# A nanobody against a DUF3577 domain-containing protein

Target, a DUF3577 domain-containing protein: MTNLTNNTVTKQFFDLHTTGIGYLNRIREVKVKNGKPYLSCTIAALRGNCQNAEYTYINCNVTGEKAKSLVEKCIEANKANKKILISFCVGDIYAETFTYSTGVKKGNVGINLKARLLKISSIKIDGELKYSDKIEHLENQSEPQHDEELSNVA

Starting nanobody, numbered sequentially rather than by an antibody scheme: QVQLQESGGGSVQAGGSLTLSCAASGYVNNILEMGWFRQAPGKENEGVAAIDVIGGSTTYADSVKGRFTISRDNAKDTVYLRMNSLKPEDTAIYYCASYDTYDGETYEYDYWGQGTQVTVSS

Folding the sequences together gives this model.
């Protein structure tokens, strides 16, 4: 019983995690008929060469409790068209297909990548650092200058 | 909310060229794709061209492939439709449209401009 909670409990769930850096977009609260509303967003994840970056779009339900709080604080910056760059960890990435209903792609099958947003470890808004879990862990939000916009968002 | 404003429509002779513009404003960071549609008198609205805003990938209707080019200004939230070798059949109201994600059960464009008339006379 000694190390079972440490080792066995953590190993009874699969760790399909994906980490990266990307732009946080399309923050929405989705209302459900028979439950709490949930928070959704899209991450434009950066891939490839930094000088000619490409994007992988990941549509996320925000499931981590800290991540929910951080994403909610970004809503006004998103509405103001600010660039919100995050370091993220998503879980359980999978693909769904859909059929385009209009436009030049009508009838074609598209792919929608989905995941659960588990953790945000940093946030930059228009290039300015607004959150870092290293600094918060160390100092409990006592950062003076570059956390002000995140405070205002909250 | 995204607002779309088209410009560049007008009248030309068959074989001529026009370039349409569509400027996006409002919550433009959420836009994933922009496209052009057209509606000729008595016909249904049809897709003409689309461009992925971040990746730049383009798609065209078969009826315009090789004649029309969709492009985006990297520094602006503006897309263009360069229309060459115009035919009377290209006469229509042209609409710019955008959408900001692939979620939900239907994948339709969320925002539309008011349209700009293109008339091609023989």
């Amino acid at each position: 019983m000694t190390n079972l909670t440490n080792n066995t409990v953590t190993k009874q769930f699969f760790d399909l995690h994906t980490t990266g850096i990307g732009y946080l977009n399309r923050i929405r609260e989705v209302k459900v008929k028979n439950g709490k509303p949930y928070l959704s967003c899209t991450i434009a994840a950066l891939r490839g060469n930094c000088q000619n970056a490409e994007y992988t779009y990941i549509n996320c339900n925000v499931t981590g409790e800290k991540a929910k709080s951080l994403v909610e604080k970004c809503i006004e910056a998103n509405k103001a068209n600010k660039k919100i760059l995050i370091s993220f960890c998503v879980g359980d990435i999978y693909a769904e297909t859909f059929t385009y209903s209009t436009g030049v792609k009508k009838g074609n099958v598209g792919i929608n990548l989905k995941a659960r947003l588990l953790k945000i470890s940093s946030i930059k808004i228009d290039g300015e650092l607004k959150y870092s879990d290293k600094i918060e862990h160390l100092e409990n939000q006592s950062e003076p200058q570059h956390d002000e916009e995140l405070s205002n968002v909250a | 909310q995204v607002q779309l404003q088209e410009s560049g429509g007008g009248s030309v002779q068959a074989g001529g060229s026009l370039t349409l513009s569509c400027a996006a404003s409002g919550y433009v960071n959420n836009i994933l794709e922009m496209g052009w549609f057209r509606q000729a008198p008595g016909k249904e609205n049809e897709g003409v061209a689309a461009i992925d805003v971040i990746g730049g990938s383009t798609t065209y209707a078969d009826s315009v492939k090789g004649r029309f080019t969709i492009s985006r200004d990297n520094a602006k939230d503006t897309v263009y439709l360069r229309m060459n070798s115009l035919k009377p059949e290209d006469t229509a109201i042209y609409y710019c449209a955008s959408y900001d994600t692939y979620d939900g059960e239907t994948y339709e464009y969320d925002y539309w401009g008011q349209g700009t008339q293109v008339t091609v006379s023989s």

Every structure and binding effect described here was computed, not measured.

## CDR3 and CDR2 side chains

When D103S, E108Q and Y109E were modeled in the binder's CDR3, the complex was about as stable as before, and the starting design remained the incumbent. Serine gave up D103's salt bridges with target R26 and R28, while the other two positions had only grazed the target. The contacts did not explain why this cost so little.

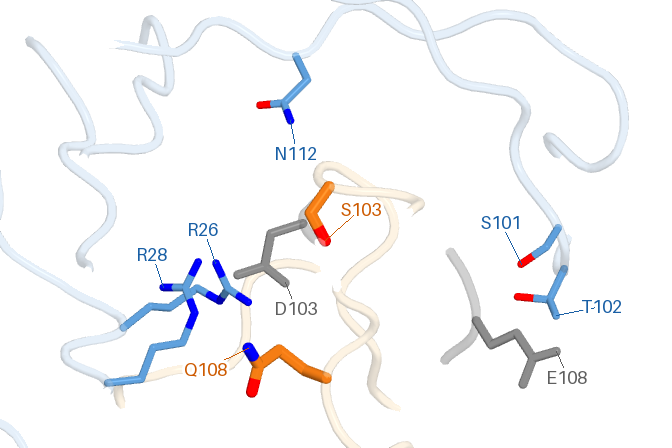
D103S and E108Q near target R26, R28, S101 and T102, with old side chains gray, new ones orange and target residues blue. The close-ups each come from a single predicted structure, whose polar contacts are dashed; a bond that most other predictions lack is treated as absent in the text.

The S57R mutant was set against the incumbent, and its predicted binding was indistinguishable. Neither side chain at this CDR2 position held a lasting contact with the target, and serine stayed.

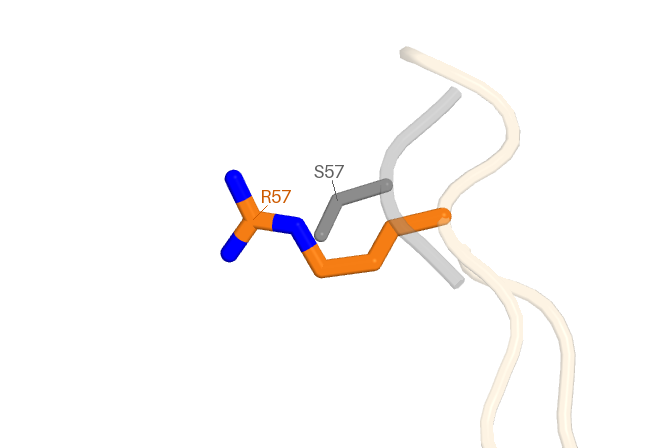
S57R, with no target residue near enough to draw.

## CDR1 and the neighboring loops

Consider E33I. Predicted affinity fell below the incumbent's. The edit removed the carboxylate that paired with target K105, a plausible cause, although the mutant could not be placed reliably on the target.

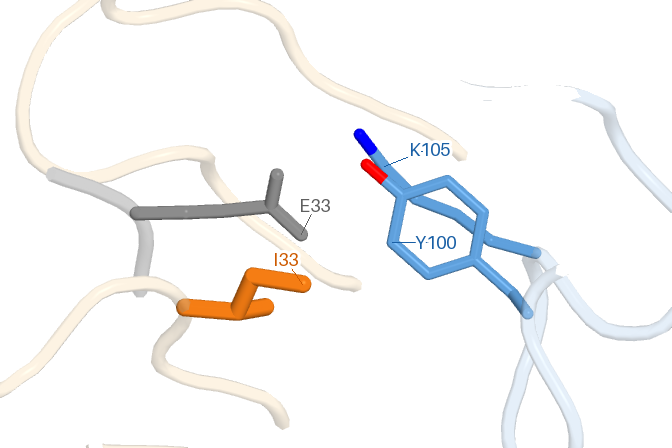
E33I beside target Y100 and K105.

In the presence of N30D, Y99P and Y107A, modeled binding appeared enhanced, and this mutant became the incumbent. In CDR3, A107 retained the tyrosine's contacts and added packing against target Y100 and backbone-to-backbone hydrogen bonds with target T99 and S101. A smaller side chain may have let the backbones approach. However, binder D30 also gained a backbone hydrogen bond to target R26, which P99 brushed, so no single edit could be credited.

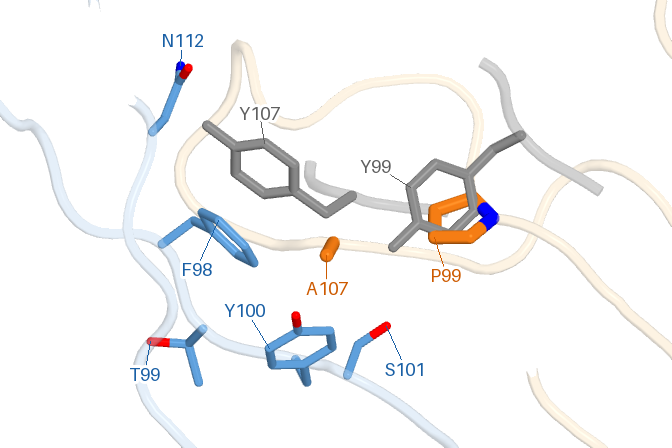
Y107A and Y99P with target F98, T99, Y100 and S101.

When L32Y, I54L and D100R were modeled, the complex was destabilized. Binder L54 still lay against target Y55 and Y57, but Y32 scarcely reached Y57. D100R erased a salt bridge and a backbone hydrogen bond with target R26, and probably brought like charges together.

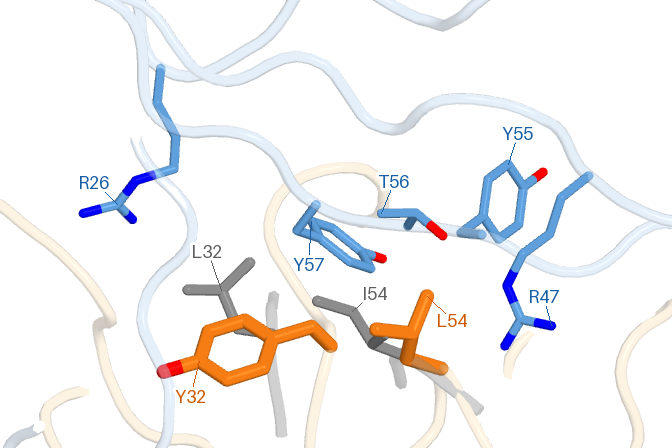
I54L and L32Y near target R26, Y55 and Y57.

## Around target Y55, Y57 and N81

The G55Q mutant was compared with the incumbent, and its predicted binding was superior, so the edit was kept. Glycine had made no lasting contact, whereas glutamine packed against target Y55 and hydrogen-bonded to its backbone. A longer, polar residue apparently suited this strand. Binder N29 also regained hydrogen bonds to the backbone of target N81 and K82.

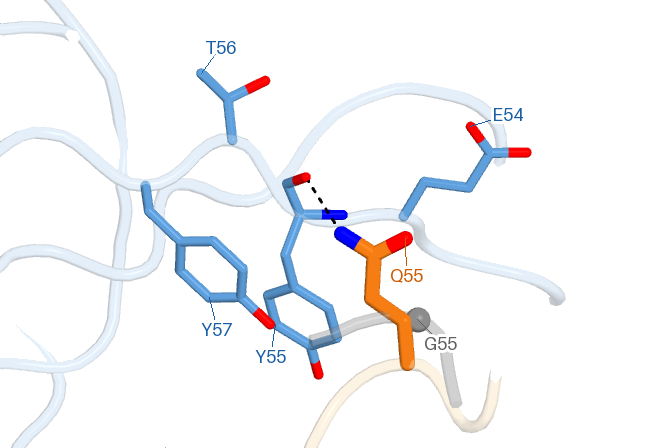
G55Q near target E54, Y55 and Y57, with the old binder laid onto the new pose.

Consider Y27R, N29Y and D52E. Together they lowered predicted affinity. Binder position 27 moved from target K79 to N81, and Y29 traded asparagine's hydrogen bonds for packing against target Y23, N25 and K83. Position 52 lost its hydrogen bond to target Y57. The new aromatic packing seemingly did not repay the lost polar contacts.

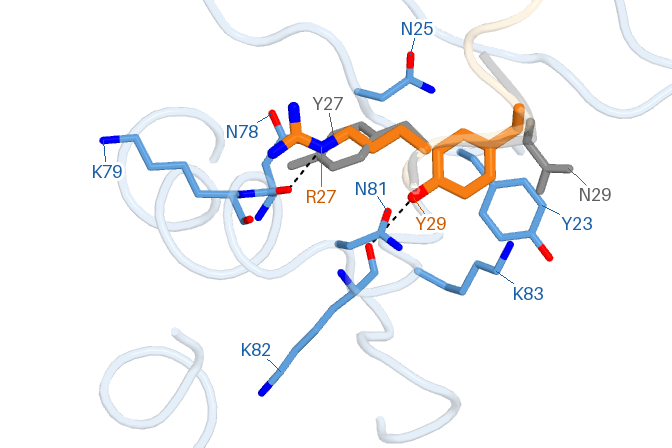
N29Y and Y27R near target Y23, K79 and N81, with the old binder laid onto the new pose.

With I54R and Y109S present, computed binding appeared stronger, and both edits were carried forward. Binder R54 kept isoleucine's contacts with target Y55 and Y57, reached Y23 and A44, and hydrogen-bonded to N25. Arginine can lie along aromatic rings while donating hydrogen bonds from its tip. That offered a plausible explanation, but Y109S, which removed a glancing contact with target T102, was not tested separately.

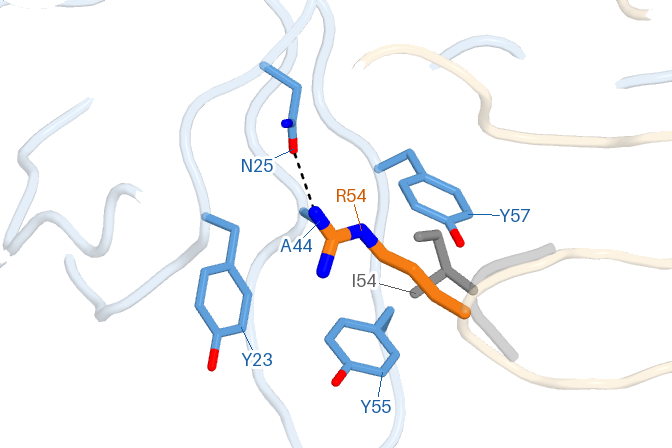
I54R among target Y23, N25, A44, Y55 and Y57.

When V28T and D100T were modeled, the complex was greatly destabilized. Binder T28 exchanged valine's packing against target N81 for an extra hydrogen bond, while position 100 only skimmed target R26 before and after. Binder D52 also lost its packing against target Y57. These modest changes left the size of the drop unexplained.

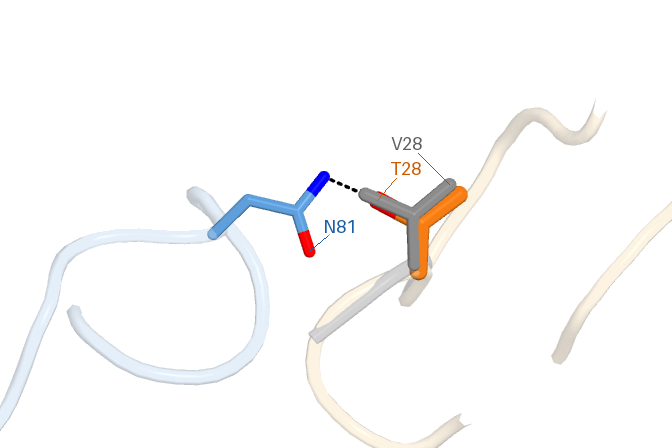
V28T beside target N81.

Set against the incumbent, the Y27R, L32D and D52L mutant was far inferior in predicted binding. Binder R27 gained hydrogen bonds to target I27 and N78, and position 32 shifted from target R26 to Y57. Leucine at 52, however, lost aspartate's hydrogen bond and packing with Y57, and binder R54 let go of target N25 and A44. The CDR2 losses may have outweighed the CDR1 gains.

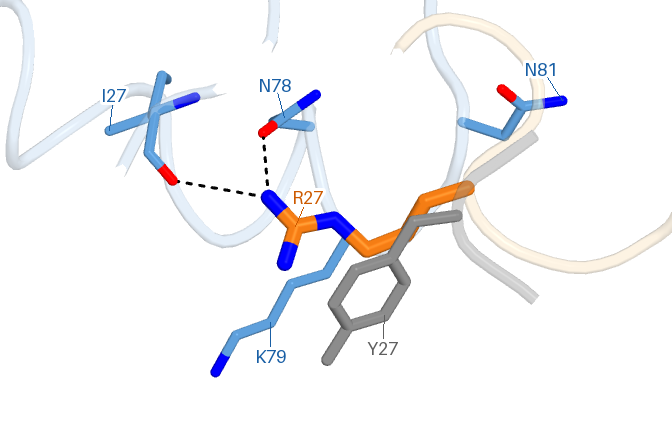
Y27R near target I27, N78, K79 and N81.

Next came D52W, Y102L and A107L. Relative to the incumbent, expected affinity was lowered. Binder W52 touched target Y57 without aspartate's hydrogen bond. In CDR3, L102 met target N59 and N112 but lost the tyrosine's packing against F98, and position 107 had no steady contact either way.

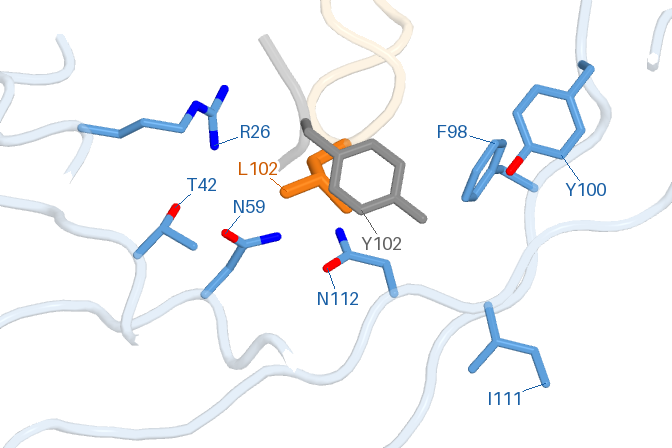
Y102L near target N59, F98 and N112.

In the presence of D52Y alone, modeled binding appeared sharply diminished. Tyrosine hydrogen-bonded to target K105 but abandoned both contacts with target Y57. Alongside the leucine and tryptophan mutants, this suggested that a carboxylate suited the site better than a hydrophobic or aromatic group.

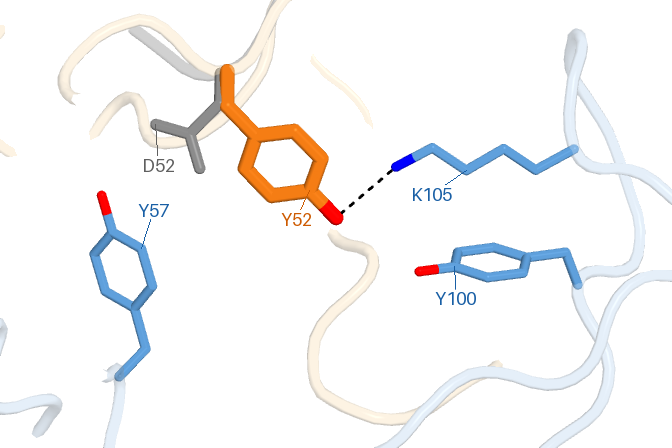
D52Y with target Y57, Y100 and K105.

When L32I, D52E and E105D were modeled, the complex was stabilized, giving a new incumbent. Binder I32 touched both target R26 and Y57, where leucine had reached only R26, and D105 came just within reach of target Y38. Binder E52 preserved the hydrogen bond and packing with Y57. It had not done so alongside Y27R and N29Y, so its value probably depended on its surroundings.

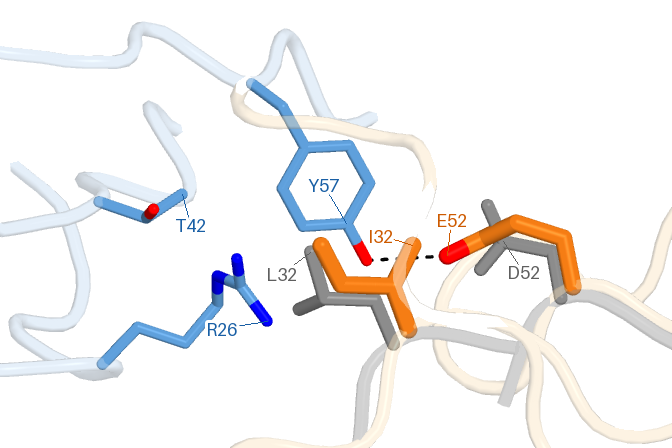
L32I and D52E near target R26, T42 and Y57.

## Binder position 54 and the target's strands

The Y27E, I32Y and R54Q mutant was weighed against the incumbent, and its predicted binding was far poorer. Binder E27 stayed on target K79 and Y32 added target T42, but Q54 retained only target Y55 among arginine's partners. The pose shifted, and binder D103 lost its salt bridge with target R26, so the damage extended beyond the edited sites.

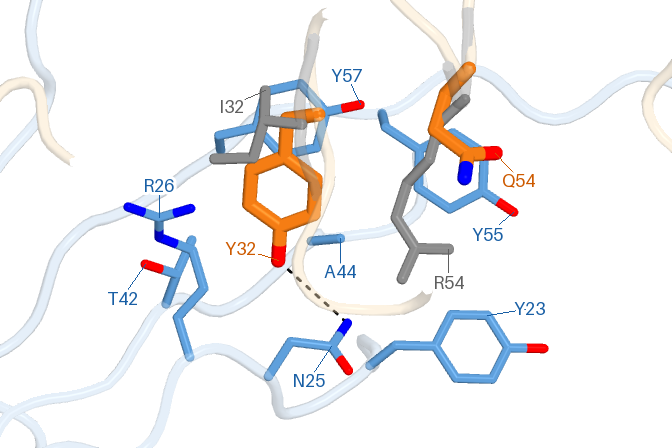
R54Q and I32Y near target Y23, R26, Y55 and Y57.

Consider D30M, R54K and D103L. These reduced predicted affinity. Binder K54 kept the positive charge yet missed target Y23, N25 and A44, hinting that charge could not replace arginine's broad guanidinium group. Binder M30 stayed on target R26 but left N25, and L103 forfeited the salt bridges with target R26 and R28, offering other possible causes.

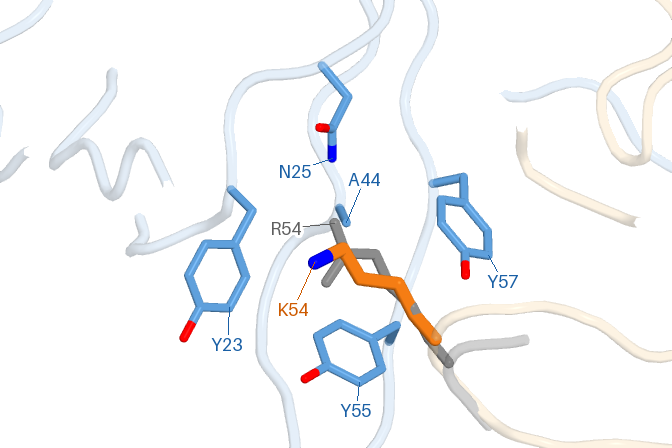
R54K with target Y23, N25, A44, Y55 and Y57.

With R54M, Q55I and T59S present, computed binding appeared diminished. Methionine, like lysine, reached only target Y55 and Y57. Binder I55 packed against those same rings without glutamine's hydrogen bond, and the smaller S59 lost target V104. Binder E52 switched from target Y57 to K105. Hydrophobic contact alone seemed insufficient here.

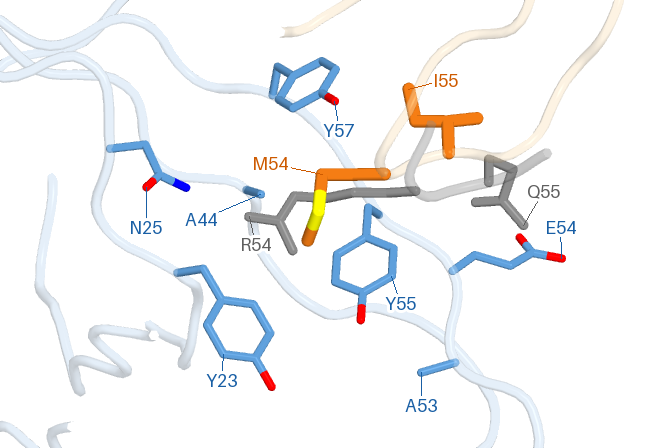
R54M and Q55I near target Y23, E54, Y55 and Y57.

## CDR1 at target K79 and N81

When G26Q, Y27N and E108I were modeled, the complex was essentially unaffected, and the incumbent stood. Binder Q26 lost glycine's backbone hydrogen bond to target N81, but the N27 backbone bonded to target K79 and N81, perhaps compensating. Position 108 remained without a steady partner.

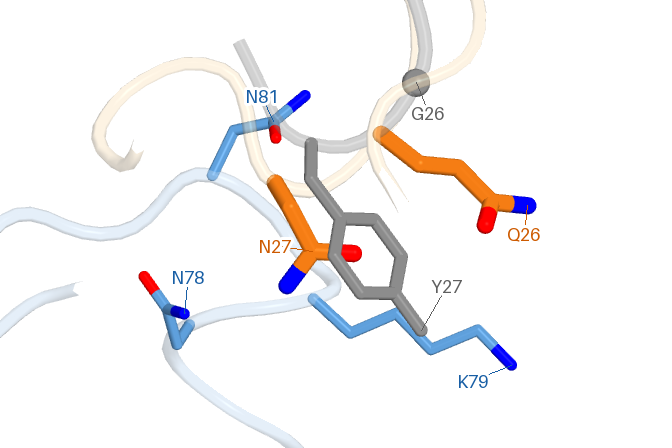
Y27N and G26Q near target N78, K79 and N81.

## The whole interface

The best design carried N30D, L32I, D52E, I54R, G55Q, Y99P, E105D, Y107A and Y109S. Its predicted binding was far better than the starting design's, and its interface was modeled with confidence.

Final nanobody: QVQLQESGGGSVQAGGSLTLSCAASGYVNDIIEMGWFRQAPGKENEGVAAIEVRQGSTTYADSVKGRFTISRDNAKDTVYLRMNSLKPEDTAIYYCASPDTYDGDTAESDYWGQGTQVTVSS

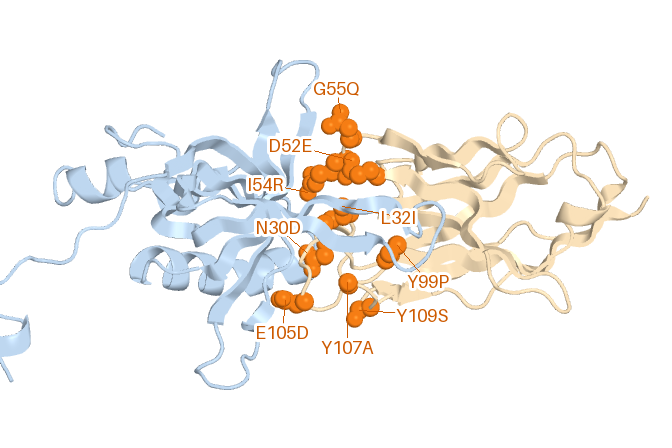
The final complex, with the target pale blue, the binder pale orange and side chains that differ from the start as orange spheres.

The predictions favored a CDR2 that combined packing with hydrogen bonds: a carboxylate at 52 for target Y57, arginine at 54 spanning target Y23, N25, A44, Y55 and Y57, and glutamine at 55 for the target Y55 backbone. In CDR1, they favored V28 and N29 against target N81, with D30 and an aliphatic residue at 32 beside target R26. Acidic binder residues met the target's positive charges, E33 pairing with K105, D100 with R26, and D103 with R26 and R28, although one mutant tolerated losing D103.

Single edits argued against isoleucine at binder position 33 and tyrosine at 52. Combined edits argued, less directly, against replacing R54, V28 or D100, putting leucine or tryptophan at 52, or placing tyrosine at 29 or 32.